Designing a minibinder against a (2Fe-2S)-binding protein

A leucine on one of the target's helices offers a greasy spot in a stretch rich in glutamate and aspartate. The target is a (2Fe-2S)-binding protein from Streptomycetaceae, possibly just one domain of it, and the binder has 74 residues and two helices. No design here has been made or tested, and all structures and binding effects are predictions.

Target sequence: MRSPCDLLVCLCSRVSEGELVEAIRAGHRDVAALREATGANTGCGDCLEDLEDLLAQEAEERTLQKAALQHPGDGAL

Starting binder: SARAERRRTFLMLLRLLYANIRRYKRDIREKERELKKASGRAREATIQAILRFQYRIQKNQEKIARIKSLLAAL

Every change is to the binder. Each variant is built from the incumbent, the best design so far, and compared with it.

How does a variant with A45E, L51Y and R66H fare?

Prediction: It ranks worse. On the second helix, A45 grazes the target's L11, L51 rests on its L7, and R66 forms a salt bridge with its E61. Histidine is shorter and mostly uncharged, so it probably cannot keep that bridge. The variant has no reliable pose, leaving its contacts unknown.

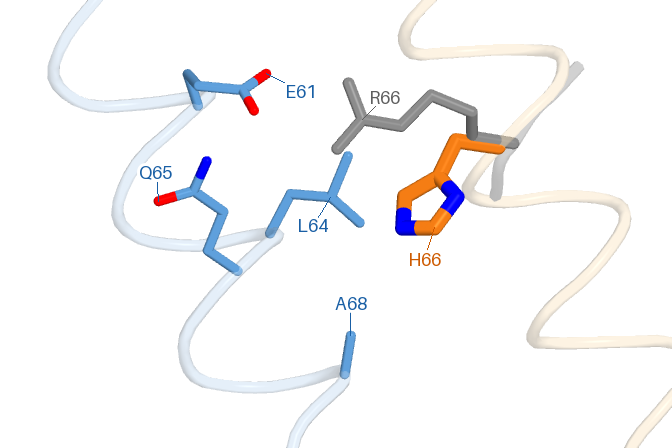
R66H overlaid on the incumbent's pose near target E61 and L64, with the old side chain gray, the new one orange and target residues blue. The close-ups each come from a single predicted structure, whose polar contacts are dashed; a bond that most other predictions lack is treated as absent in the text.

What happens with F53L and L70V?

Prediction: This pair ranks far worse and cannot be placed with confidence. F53 has no steady contact with the target, while L70, near the end of the second helix, lies against target A68. Valine has less reach and suits helices less well, though replacing F53 might also disturb the binder's own packing.

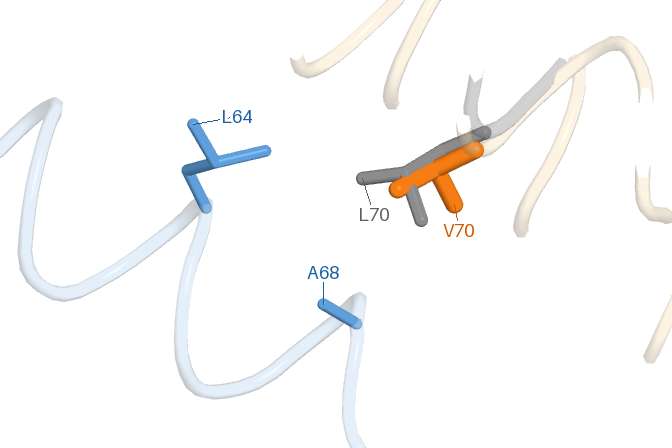
L70V overlaid on the incumbent's pose, beside target L64 and A68.

Where do R6H, L13N and L51R leave the design?

Prediction: It ranks far worse, with its position uncertain. R6 only brushes the target, but L13 on the first helix nestles against target E60, T63 and L64, and L51 covers target L7. Polar replacements for both leucines plausibly sacrifice hydrophobic packing in separate parts of the site.

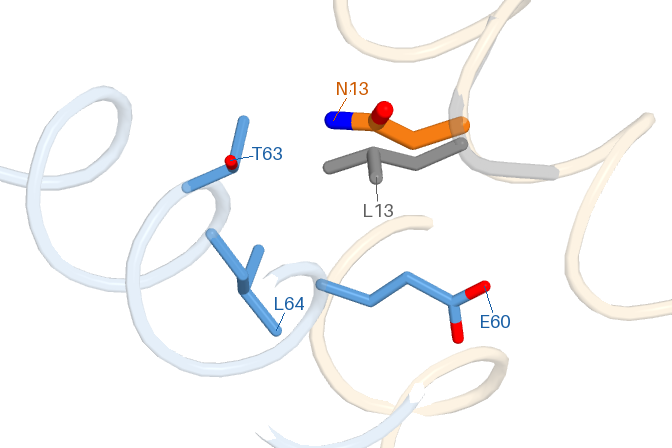
L13N overlaid on the incumbent's pose, with target E60, T63 and L64.

What comes of F10H, N20Q and L70F?

Prediction: The result ranks worse, and no dependable pose emerges. Binder F10 lies over target L64 and A67, N20 skims E60, and L70 meets A68. Histidine keeps a ring at position 10 but is more polar, which may suit that nonpolar patch poorly.

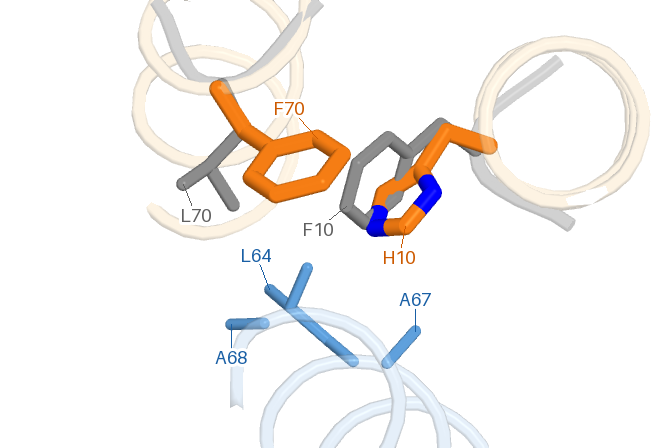
F10H and L70F overlaid on the incumbent's pose, near target L64, A67 and A68.

How do L51Y and K63N compare with the incumbent?

Prediction: Together they rank worse, without a trustworthy pose. Binder K63 hydrogen-bonds to the backbone of target Q57, forms a salt bridge with E61 and leans on L64. Asparagine has neither the charge nor the length for all that, and tyrosine may be too bulky beside target L7.

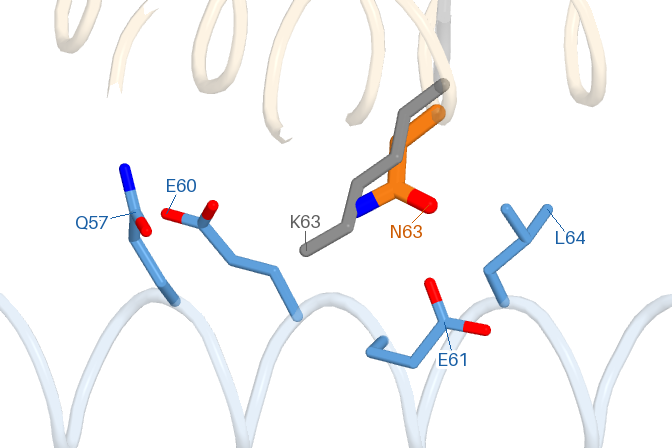
K63N overlaid on the incumbent's pose, among target Q57, E60, E61 and L64.

What is the effect of F10E and R56W?

Prediction: The variant ranks far worse, and its placement is unresolved. Glutamate puts a charge where F10 covers target L64 and A67. Tryptophan removes the charge with which R56 pairs with target D50 and D53. Either mismatch could account for the drop.

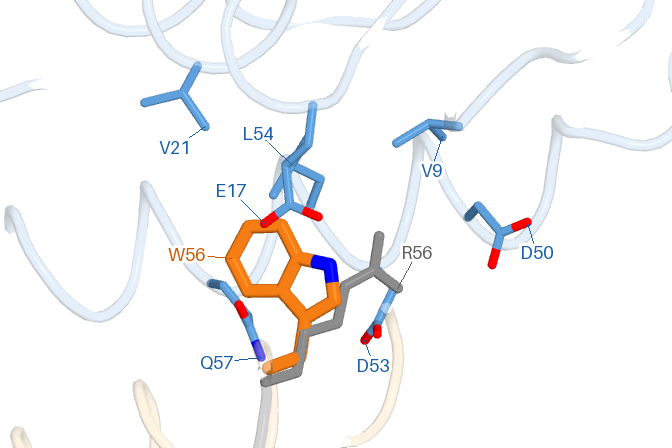
R56W overlaid on the incumbent's pose, near target D50, D53 and Q57.

What about L13M, L51A and R52Y?

Prediction: These rank far worse and yield no convincing pose. Binder R52 forms a salt bridge with target D50, hydrogen-bonds to the backbone of L8 and touches V9. Tyrosine cannot supply the bridge, and alanine offers target L7 little surface. Methionine keeps position 13 hydrophobic, but its own effect is hidden.

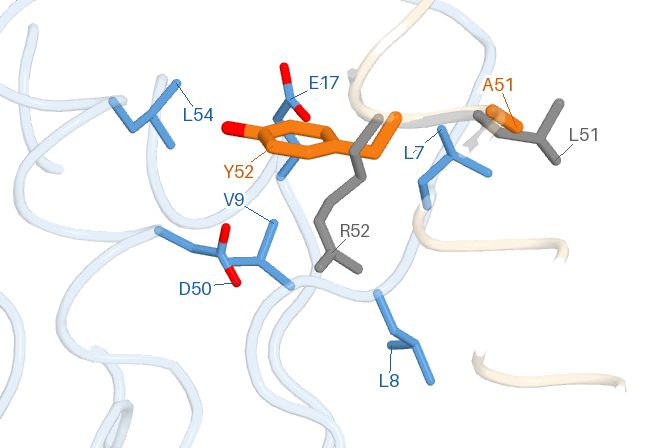
R52Y and L51A overlaid on the incumbent's pose, near target L7, L8, V9 and D50.

How does the binder respond to R6Y, R56H and I67E?

Prediction: It ranks worse, with no clear position on the target. R6 is only a marginal contact, but histidine probably forfeits the bridges from R56 to target D50 and D53. Glutamate also replaces the hydrophobic I67, which sits on target L64, with a charge that is costly to bury.

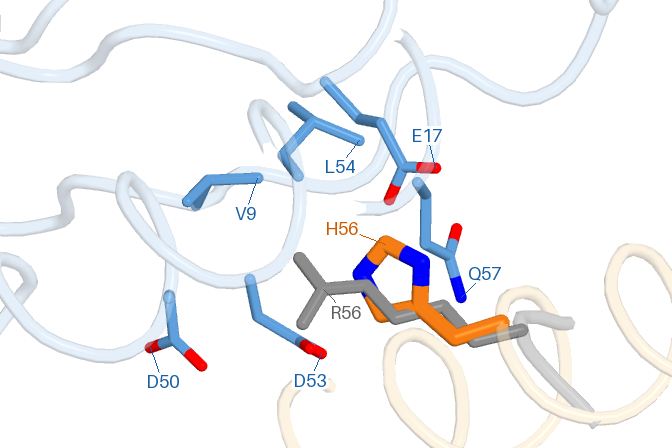
R56H overlaid on the incumbent's pose, near target D50, D53 and Q57.

What follows from L51I and L70Y?

Prediction: The variant ranks better and becomes the incumbent, so both changes carry forward. I51 keeps the contact with target L7, and Y70 reaches target L64 as well as A68. Elsewhere, binder R56 gains a salt bridge with target E17 and no longer rests on Q57. Wider coverage of the hydrophobic patch may help, but neither change is tested alone, and phenylalanine at 70 appears in a variant that ranks worse.

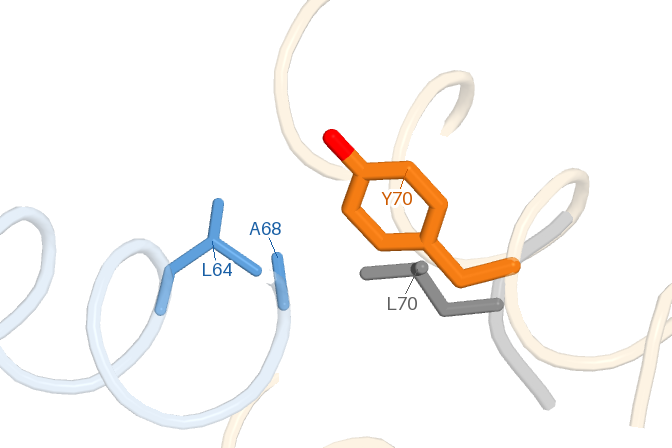
L70Y beside target L64 and A68.

How do R6K, Y55R and K63R fare?

Prediction: They rank far worse, and the pose is in doubt. In the incumbent, R6 hydrogen-bonds to the backbone of target A67, Y55 lies against P4 and E17, and K63 engages Q57, E61 and L64. The lysine and arginine swaps preserve charge but alter shape, while Y55R removes a ring that may suit the target's proline.

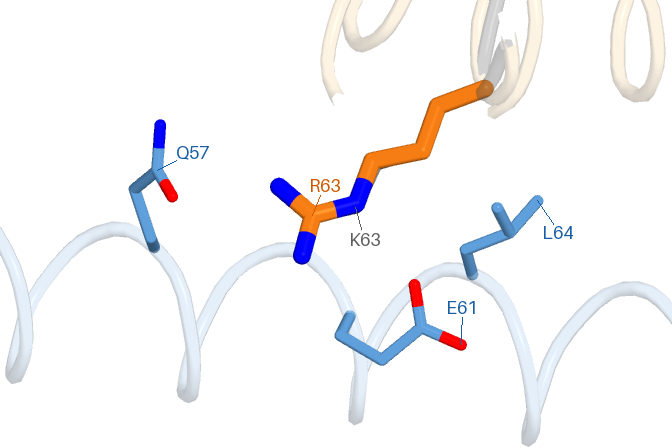
K63R overlaid on the incumbent's pose, with target Q57, E61 and L64.

What do F10Y, R23F and Y24Q do?

Prediction: The design ranks far worse and lacks a credible pose. On the first helix, R23 forms a salt bridge with target D53, and Y24 hydrogen-bonds to D53 and Q57. Phenylalanine cannot make the bridge, and glutamine may fall short of those partners. F10Y also adds a hydroxyl near target L64 and A67.

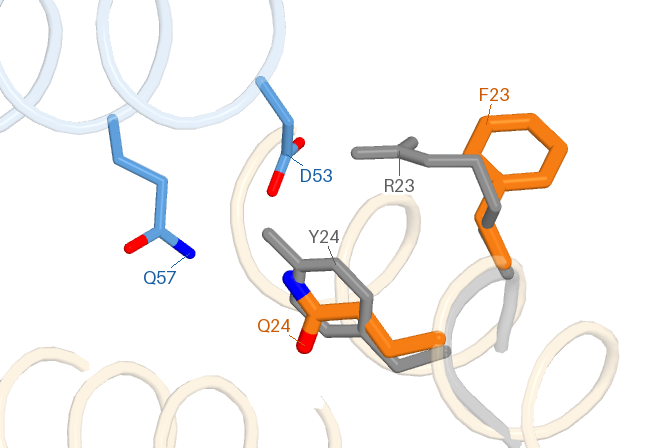
R23F and Y24Q overlaid on the incumbent's pose, near target D53 and Q57.

Where does a variant with A45I, N60L and K63R rank?

Prediction: It ranks far worse, with no firm placement. Binder A45 and N60 barely reach target L11 and Q57, respectively, so their contacts explain little. K63R again appears in a large drop, hinting that lysine fits better beside target E61 and L64, although other changes accompany it both times.

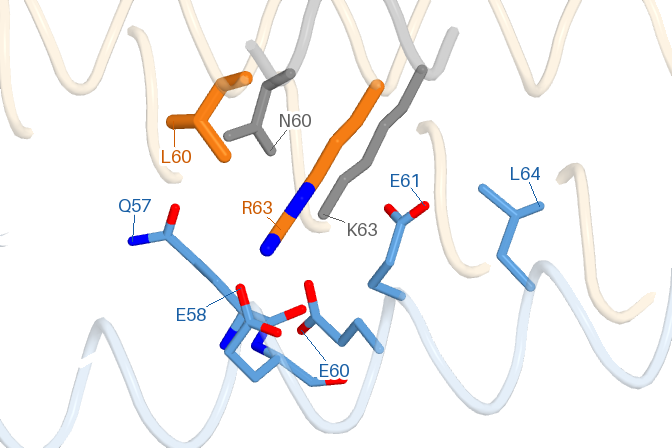
K63R and N60L near target Q57, E60, E61 and L64.

What results from Y55V, R56K and R66D?

Prediction: This combination ranks worse. The binder adopts a different pose, in which none of these positions touches the target steadily. Gone are the packing of Y55 on target P4 and E17, the bridges from R56 to E17, D50 and D53, and the bridge from R66 to E61. Aspartate at 66 would be expected to repel that glutamate in the old pose.

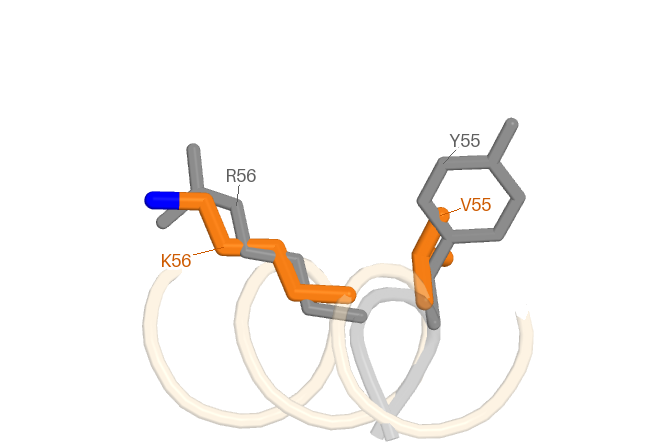
R56K and Y55V with the earlier binder laid onto the variant's pose, and no target residue near enough to draw.

How does the design do with A2S, L17S and K59L?

Prediction: It ranks far better, and the new incumbent keeps all three changes. Beforehand, A2 rests on target P72, L17 grazes E60, and K59 skims E17, Q57 and E58. None of the replacements makes a steady target contact.

The interface shifts elsewhere. Binder F10 gains packing on target A68, L16 settles against E60, and R52 forms a salt bridge with E17. Meanwhile, Y24 loses its hydrogen bond to Q57, R52 its bond to the L8 backbone, and R56 its bridge to D53. The changes may alter how the helices sit, but the contacts do not clearly explain so large a gain.

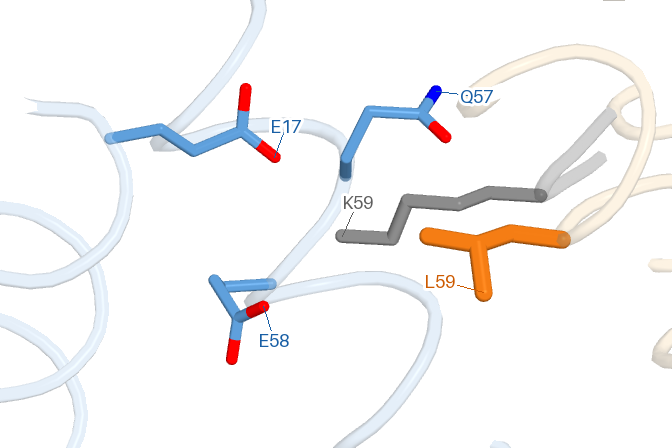
K59L with target E17, Q57 and E58.

What happens with L13D, N20D and R23L?

Prediction: The variant ranks worse and binds in another modelled pose. In the incumbent, L13 sits against target E60, T63 and L64, N20 hydrogen-bonds to E60, and R23 pairs with D53. Now D13 has no steady contact, D20 forms a salt bridge with target R2, and L23 just brushes R2 and L7. Adding acids and removing a base probably makes the original acidic surface less welcoming.

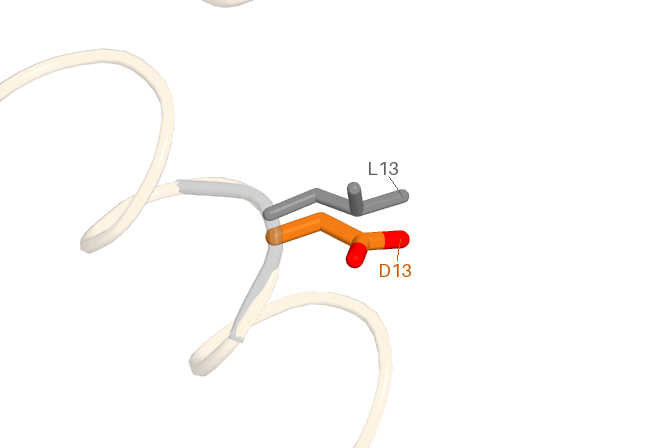
L13D with the earlier binder laid onto the variant's pose, and no target residue near enough to draw.

How do R23Y, I67N and Y70F compare?

Prediction: They rank far worse, leaving the pose uncertain. Tyrosine gives up the salt bridge from R23 to target D53, and asparagine puts a polar group where I67 meets target L64. Phenylalanine keeps the ring that Y70 lays on L64 and A68, so this variant cannot show whether the hydroxyl matters.

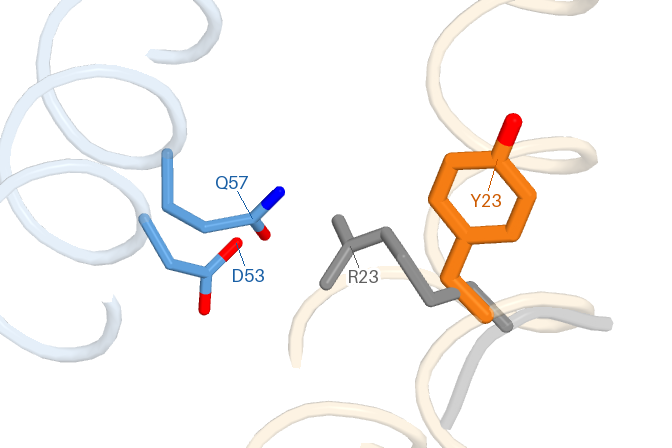
R23Y overlaid on the incumbent's pose, near target D53 and Q57.

The best design overall carries A2S, L17S, L51I, K59L and L70Y. It ranks far better than the start, and its interface is predicted with confidence.

Final binder: SSRAERRRTFLMLLRLSYANIRRYKRDIREKERELKKASGRAREATIQAIIRFQYRIQLNQEKIARIKSYLAAL

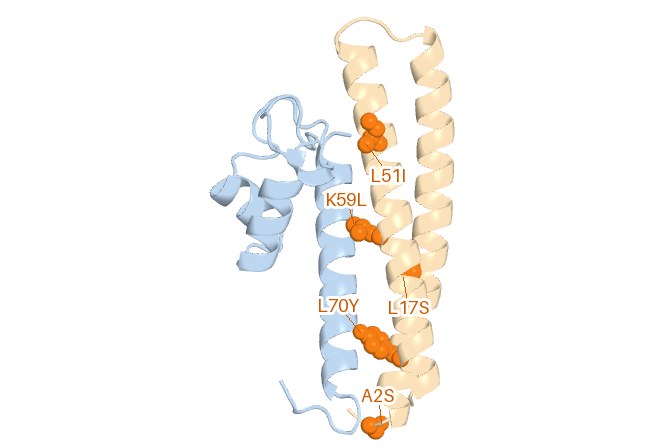
The final complex, with the target pale blue, the binder pale orange and side chains that differ from the start as orange spheres.

Because every variant combines changes, preferences at single positions remain inferences. The predictions favor hydrophobic cover around target L64 and its neighbors A67 and A68, supplied by binder F10, L13, I67 and Y70. At the target's loop, they favor a branched aliphatic side chain at binder position 51 against L7, with the ring of Y55 on target P4 nearby.

The target's acids appear to want positive partners. In the final model, binder R23 pairs with target D53, R52 and R56 with E17, K63 with E60, and R66 with E61. Binder N20, Y24 and N60 add hydrogen bonds to target E60, D53 and Q57, respectively. The predictions disfavor polar or acidic replacements at binder positions 10, 13 and 67, and the loss of positive charge facing the target's acids. Even swaps between lysine and arginine at 56 and 63 appear only in variants that rank worse.